Nanobody designs against a Sporocytophaga DUF1573 protein

The target was a DUF1573 domain-containing protein from Sporocytophaga, possibly a single domain of it: MKKVFFACILLCSVNLTQGQYKEEPAIILEISHMKWDQKVINLGKIKLNNPSTATFRFTNNGTSPLIVSDVKASCSCTVAEFTKEPVGPGKSGQVKAQYNASKLGSFSKTVTVYYNEEGGMETLTIEGEVVE

The starting nanobody, numbered sequentially along the chain, was: DVQLVESGGGSVQAGGSLRLSCAASGRTSSIKFVAWFRQAPGKEREFVVAIDVGDGLASYADSVKGRFTISVDNAKDTVYLQMNSLKPEDTAVYYCAAYVFNPRRRVFKTYWGLGTQVTVSS

In silico complex, binder last:
Amino acid sequence: MKKVFFACILLCSVNLTQGQYKEEPAIILEISHMKWDQKVINLGKIKLNNPSTATFRFTNNGTSPLIVSDVKASCSCTVAEFTKEPVGPGKSGQVKAQYNASKLGSFSKTVTVYYNEEGGMETLTIEGEVVE
Amino acid sequence: DVQLVESGGGSVQAGGSLRLSCAASGRTSSIKFVAWFRQAPGKEREFVVAIDVGDGLASYADSVKGRFTISVDNAKDTVYLQMNSLKPEDTAVYYCAAYVFNPRRRVFKTYWGLGTQVTVSS
């Protein structure tokens, strides 16, 4: 027993430097678990100074919670809110973007959604035309 | 860095209750969310519940909703999982995970505990 133990100790100390090897690189296809019903919503013709809201819905197709950490609009003319609670597997959440419609003509505004997956950033677009 | 230690596991009979604790140490003010997962022998790890430690909003897996309750004690940097009406199907190693948000990079980093065993007998 002591001889086997002593030989095991010597082999373990020698093997400490031999147990390291580089992992082979792998091709990893990035798959988002945040599945959006739509990423672009056209509000059509909306009236001047009549704020209008688009609702973007997503579903968690993964096995871990999806967590929206922040939402940033491309301009101050657009405000956004989002599902604050964690969105569990198979559950849905939403991002609402309201455009203030304070300027006549065609518009296209983006909302960036940050969430807890690698590369977890999604761009949503609200578009339309402000008319009198 | 964040370190997590689970405790409160053990053996109970079906219908019984246990309370798990997830004690956090290190840079705990950076934790935004905590989740519990569980893994039964020969099965994949599954989601149980997640909570926003700031506002207390939680999302439960359907299999535990109404039986399990998550809560936060920010003064102790500890998250609790109260497990009531336990079933043999709840037998698993339970892990807590902390989600730390980096506002500059706008990404999360996840830290895991080592797990605590829960065994529910018929």
């Amino acid at each position: 027993m002591k001889k086997v133990f002593f030989a095991c100790i010597l082999l373990c100390s020698v093997n400490l430097t031999q147990g390291q090897y580089k992992e082979e690189p792998a091709i990893i296809l990035e798959i988002s678990h945040m599945k959006w019903d739509q990423k672009v919503i056209n509000l059509g013709k909306i009236k001047l100074n009549n704020p209008s809201t688009a609702t973007f819905r997503f579903t968690n197709n993964g096995t871990s919670p999806l967590i929206v950490s922040d939402v940033k609009a491309s301009c101050s003319c657009t405000v956004a809110e989002f599902t604050k609670e964690p969105v569990g597997p198979g559950k849905s959440g939403q991002v609402k973007a309201q455009y203030n419609a304070s300027k006549l003509g065609s518009f296209s505004k983006t909302v960036t959604v940050y969430y807890n997956e690698e590369g977890g950033m999604e761009t949503l677009t609200i578009e339309g035309e402000v008319v009198e | 860095d964040v370190q997590l230690v689970e405790s409160g596991g053990g053996s109970v009979q079906a219908g019984g209750s246990l309370r798990l604790s997830c004690a956090a140490s290190g840079r705990t003010s950076s934790i935004k969310f905590v989740a519990w997962f569980r893994q039964a022998p020969g099965k994949e790890r599954e989601f149980v519940v997640a909570i926003d430690v700031g506002d207390g909003l939680a999302s439960y897996a359907d299999s535990v909703k109404g039986r399990f309750t998550i809560s936060v004690d920010n003064a102790k940097d500890t998250v609790y999982l109260q497990m009531n009406s336990l079933k043999p199907e709840d037998t698993a190693v339970y892990y807590c995970a902390a989600y730390v948000f980096n506002p500059r990079r706008r990404v999360f980093k996840t830290y895991w505990g080592l797990g605590t065993q829960v065994t529910v007998s018929s």

All structures and all gains, losses and ties described here were computed, not measured.

The first design was F33W+R106P, and predicted binding suffered relative to the start. The binder's Phe33, in CDR1, had rested against target Ile67 and Pro86. Its Arg106, in CDR3, had formed a salt bridge with target Asp70 and lain against Tyr114, close to the like charge of Lys72. The variant had no reliable pose, so the effects of the larger ring and the lost charge could not be separated. The starting nanobody remained the working design.

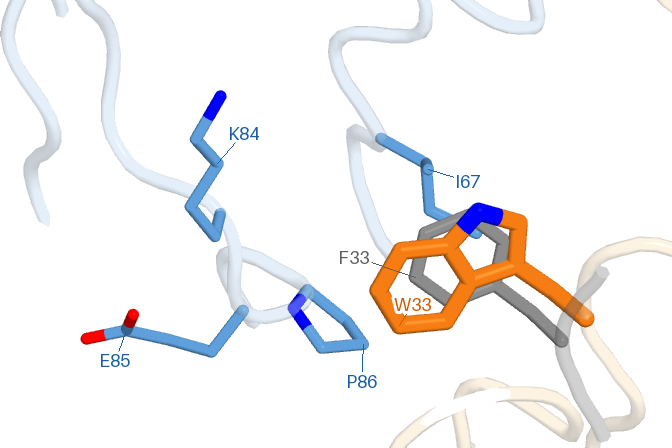
F33W near target Ile67, Lys84, Glu85 and Pro86, with the old side chain gray, the new one orange and target residues blue. Here and below, any dashes link polar atoms that lie close in one sampled model; the text goes by what most predictions agree on, which may be fewer bonds.

Y99D+R106P was flagged for a large predicted loss of affinity and was dropped. The binder's Tyr99, in CDR3, had covered target Pro65 and Ile67. No trustworthy pose emerged, but a short, charged aspartate is plausibly a poor partner for those nonpolar side chains. The accompanying proline left the blame uncertain.

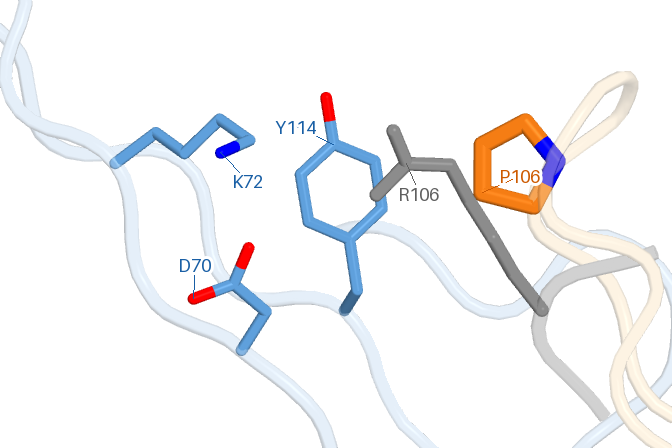
R106P with target Asp70, Lys72 and Tyr114.

By the model's reckoning, F33W alone made a weaker binder than the working design. Its placement was again uncertain. The larger indole may have been hard to fit beside target Ile67 and Pro86 with the rest of the binder as it then stood. Phe33 stayed.

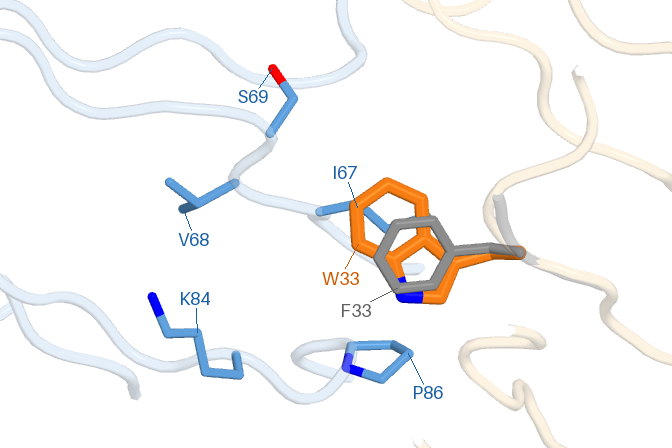
F33W laid onto the earlier pose, with target Ile67, Val68, Ser69, Lys84 and Pro86.

Against the working design, I51Y was predicted to be far weaker and was set aside. The binder's Ile51, in CDR2, had only grazed target Pro86, and the variant could not be placed with confidence, so contacts did not explain the loss. This position usually faces into a nanobody's core, where a tyrosine could have disturbed the fold.

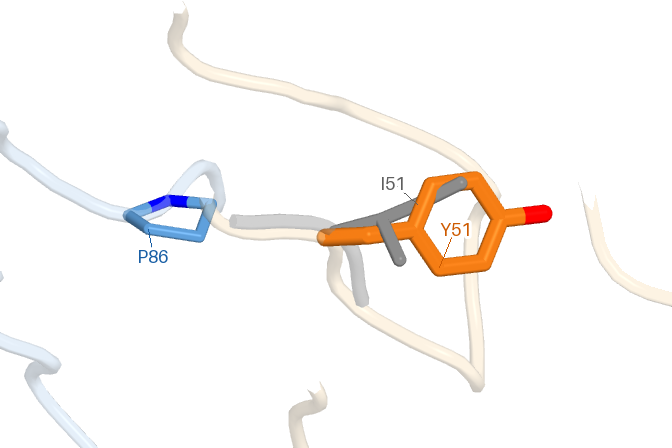
I51Y laid onto the earlier pose, with target Pro86.

With A50M+Y99L+R106T+F108Y, the binder was expected to bind much less readily. Its small Ala50, in CDR2, had sat against target Pro65 and Pro86, and its Phe108, in CDR3, against target Ile67, Ser69 and Asn116. The contacts of Tyr99 and Arg106 were also at stake. With so much changed and no dependable pose, no one replacement could be blamed, and none was kept.

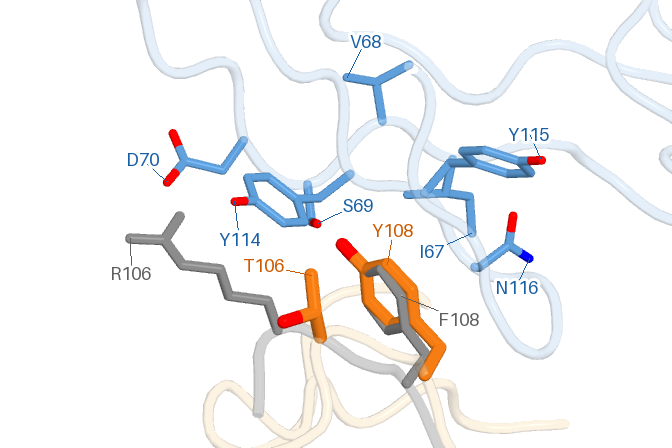
F108Y and R106T laid onto the earlier pose, with target Ile67, Ser69, Asp70, Tyr114, Tyr115 and Asn116.

For Y99L alone, predicted binding suffered heavily, and Tyr99 was retained. Although there was no credible pose to inspect, leucine is nonpolar, so hydrophobicity alone was apparently not enough over target Pro65 and Ile67. The reach and flat face of tyrosine probably mattered. This replacement could by itself have accounted for the previous result.

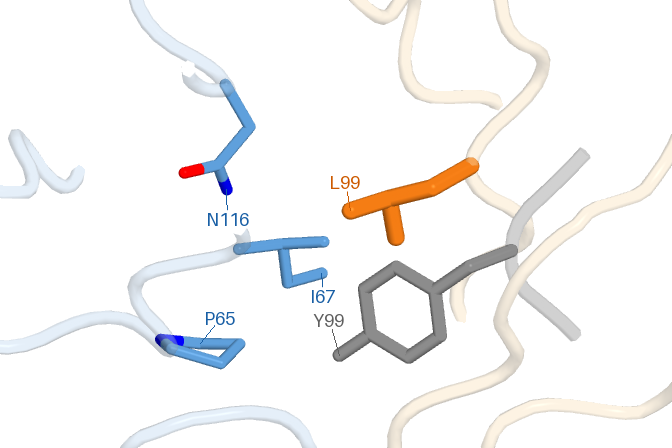
Y99L with target Pro65, Ile67 and Asn116.

D52S+D55E+F101W+R106P was flagged for a large predicted gain in affinity and became the working design. In CDR3, the binder's Phe101 had touched target Ser69, and Trp101 reached Tyr114 as well. Pro106 stayed against target Tyr114, giving up the salt bridge to Asp70 but also the repulsion from Lys72. In CDR2, Ser52 only brushed target Lys84 and Pro86, as Asp52 had, and position 55 made no lasting contact before or after. The binder's Leu57, already against target Glu85, gained Lys84. Broader packing around Tyr114 was a plausible reason for the gain, though no replacement was isolated. The salt bridge was evidently dispensable in this combination.

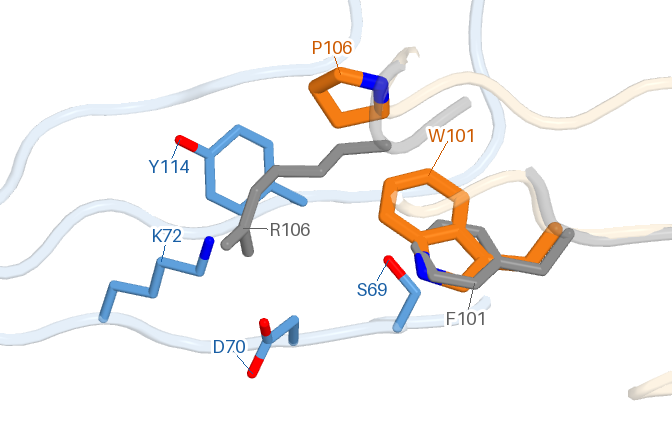
R106P and F101W with target Ser69, Asp70, Lys72 and Tyr114.

The model rated Y99D+F108Y a much weaker binder than the new working design, and it was discarded. The pose shifted. The binder's Asp99 hydrogen-bonded to target Asn116 but no longer covered Pro65 and Ile67. Its Tyr108 touched only target Asn116, where Phe108 had by then also reached Ser69 and Tyr115. The new polar contact apparently did not make up for the lost packing.

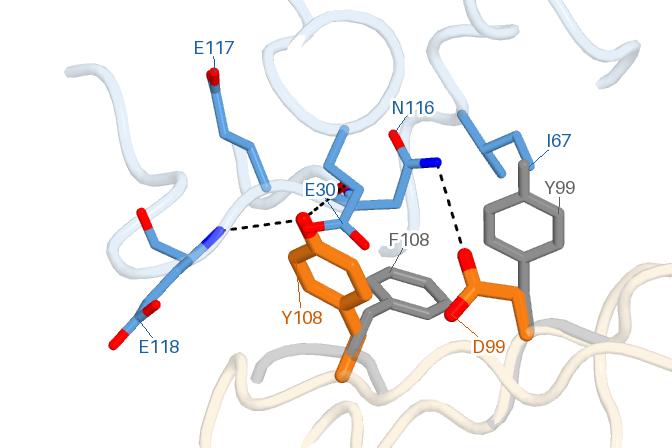
F108Y and Y99D, with the old binder laid onto the new pose, near target Ile67, Asn116, Glu117 and Glu118.

Compared with the working design, I31K was predicted to be stronger and was carried forward. The binder's Ile31, in CDR1, had made no persistent contact, whereas the long, flexible Lys31 hydrogen-bonded to the backbone of target Ser69. The binder's Glu55 gained contact with target Lys84, and its Trp101 with Asp70. Meanwhile its Phe33 and Ser59 lost their contacts with target Pro86, including a hydrogen bond from Ser59 to the backbone. The gain may have come from the new bond or from this wider resettling.

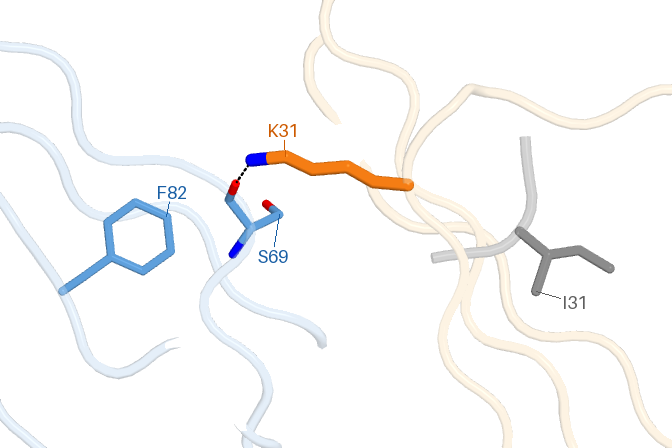
I31K, with the old binder laid onto the new pose, near target Ser69 and Phe82.

With I51V, the binder was expected to bind about as before, and Ile51 stayed. Valine skimmed target Pro86 just as isoleucine had, and the binder's Glu55 lost its contact with target Lys84 at no evident cost. Taken with I51Y, this suggested that the position accepted a compact branched side chain but not a bulky ring.

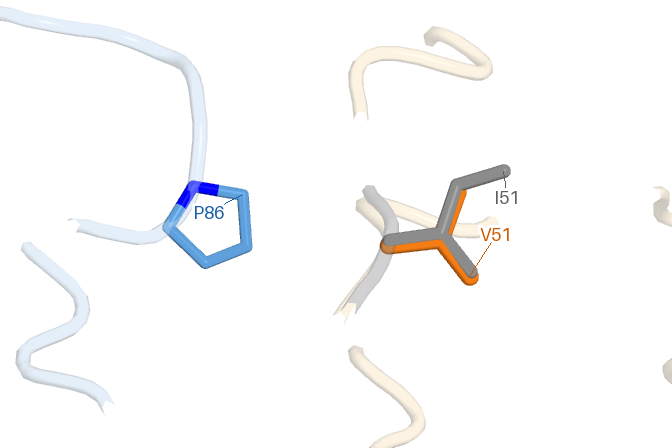
I51V with target Pro86.

Under S52T+L57R+Y99E+P106V, predicted binding fell sharply, and the working design was unchanged. In a shifted pose, the binder's Thr52 settled against target Pro86, and its Arg57 lay along Lys84 and Glu85 as leucine had. Val106 did not hold the contact with target Tyr114. Glu99 hydrogen-bonded to target Asn116, replacing tyrosine's packing against Pro65, Ile67 and Asn116. The binder's Ser59 regained target Pro86 and its Phe33 reached Pro65, but Lys31, Phe37 and Glu55 all lost contacts. Removing Tyr99 was a likely contributor, given the earlier designs.

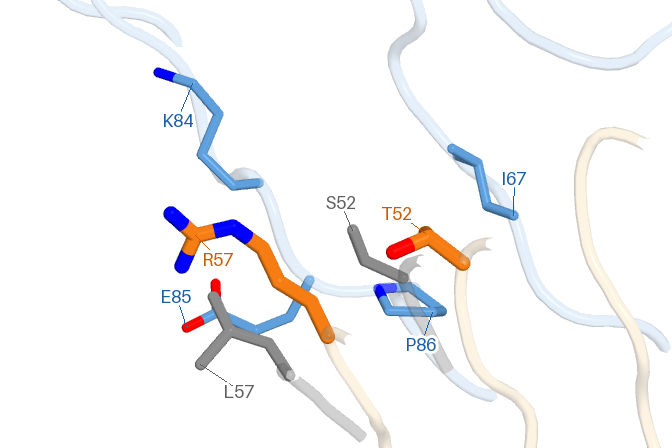
L57R and S52T with target Ile67, Lys84, Glu85 and Pro86.

F33L+L57A+P106R+F108L was flagged for a steep predicted loss of affinity and was not kept. The pose moved here too. The binder's Leu33 lay on target Pro65 and Pro86 instead of Ile67, Ala57 kept Glu85 but lost Lys84, and Arg106 touched Tyr114 without recovering its salt bridge. Leu108 reached only target Asn116, where Phe108 had spanned Ile67, Ser69, Tyr115 and Asn116. The binder's Tyr99 also came off target Ile67, Trp101 left Asp70, and the Lys31 hydrogen bond disappeared. Uncovering Ile67 was a plausible cause, though the replacements acted together.

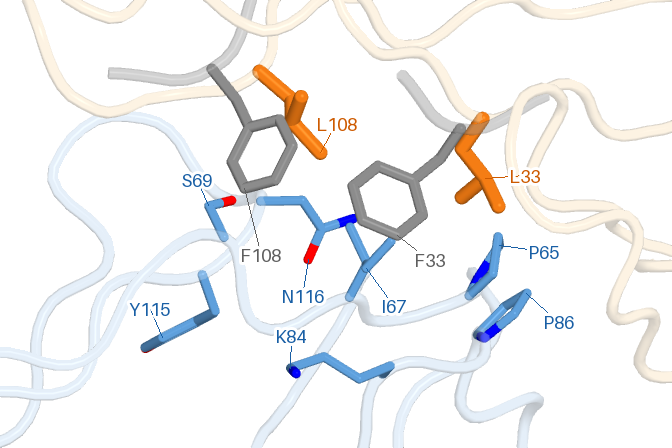
F108L and F33L with target Pro65, Ile67, Ser69, Pro86, Tyr115 and Asn116.

In the model's estimate, F33Q bound more weakly than the working design, so Phe33 stayed. Glutamine still touched target Ile67, but the binder's Phe108 lost that residue and its Lys31 lost the bond to target Ser69. The binder's Ser59 recovered its packing and hydrogen bond with target Pro86, which was not enough. A flexible polar amide probably supported the cluster around Ile67 less well than a ring.

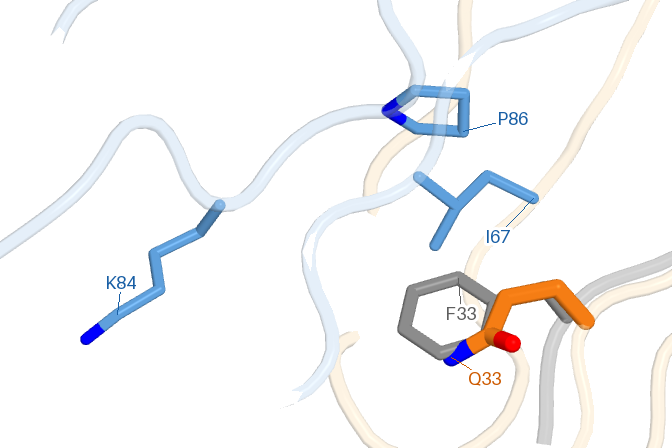
F33Q with target Ile67, Lys84 and Pro86.

Set against the working design, F33W+P106I was predicted to be stronger and took its place. The binder's Trp33 kept target Ile67 and extended to Ser69, while Ile106 lay against Tyr114 as proline had. The binder's Ser59 regained its hydrogen bond to the backbone of target Pro86, and its Trp101 lost Asp70. Since F33W had lowered predicted binding in the starting nanobody, either its effect depended on the surrounding replacements or Ile106 supplied the gain. These designs could not distinguish the two.

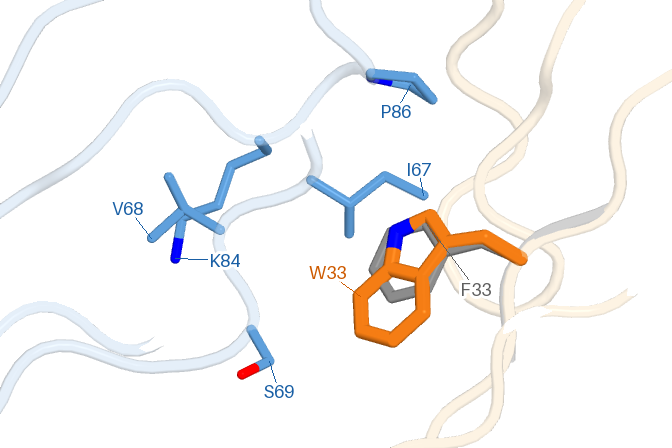
F33W with target Ile67, Val68, Ser69, Lys84 and Pro86.

With F108H, the binder was expected to bind far less readily, and Phe108 was retained. Histidine stayed against target Tyr115 and Asn116 and added a hydrogen bond to the backbone of Tyr115, but it let go of Ile67 and Ser69. The smaller, more polar ring seemed to have traded away packing worth more than the bond.

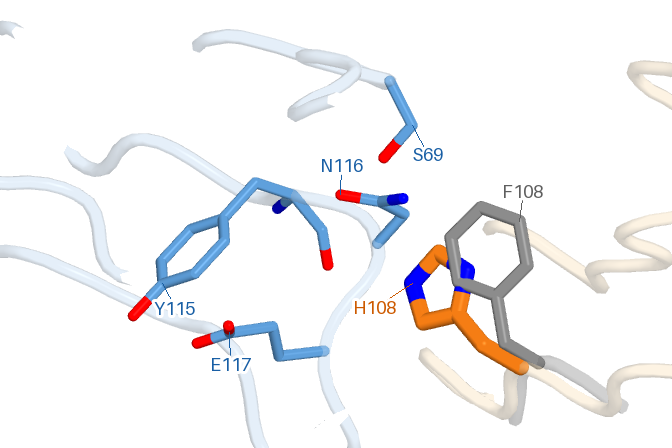
F108H, with the old binder laid onto the new pose, near target Ser69, Tyr115, Asn116 and Glu117.

The best design overall carried I31K+F33W+D52S+D55E+F101W+R106I. It had a confidently modelled interface and was predicted to bind far better than the start: DVQLVESGGGSVQAGGSLRLSCAASGRTSSKKWVAWFRQAPGKEREFVVAISVGEGLASYADSVKGRFTISVDNAKDTVYLQMNSLKPEDTAVYYCAAYVWNPRRIVFKTYWGLGTQVTVSS

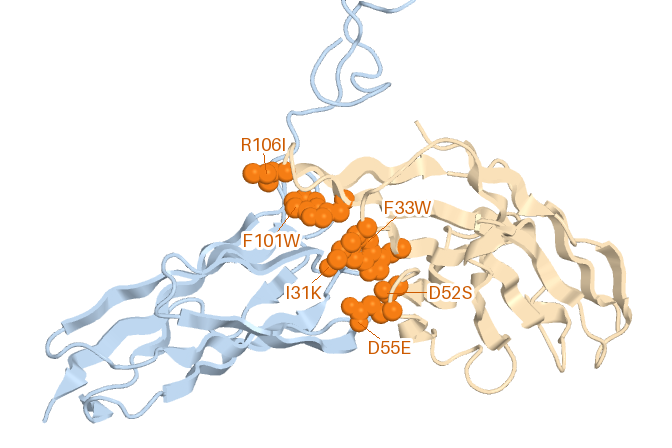
The final complex, with the target pale blue, the binder pale orange and side chains that differ from the start as orange spheres.

The predictions favored broad aromatic cover of target Pro65, Ile67 and Ser69, supplied by the binder's Tyr99, Phe108 and Trp33. Every design that replaced Tyr99 or Phe108 fared much worse, and Y99L and F108H each did so alone. Position 33 did best with an aromatic ring, though tryptophan was favored only in the later combination. At target Tyr114, the preferred designs paired the binder's Trp101 with a nonpolar residue at 106 and needed no salt bridge to target Asp70. Lysine was favored over isoleucine at binder position 31, although its hydrogen bond was not among the firm contacts of the final model.

The rest of the modelled interface came from residues kept from the start. The binder's framework Phe37 lay on target Ser64 and Pro65, and its Phe47 on Pro65, Gly88 and Pro89. Its small Ala50 fitted against target Pro65 and Pro86, Leu57 lay along Lys84 and Glu85, Ser59 bonded to the Pro86 backbone, and Asp62 paired with Lys91. None was replaced on its own, so their individual worth remained unknown. The predictions argued against a bulky ring at binder position 51, against smaller or acidic side chains at 99, and against giving up packing on target Ile67 for a hydrogen bond near Tyr115 or Asn116.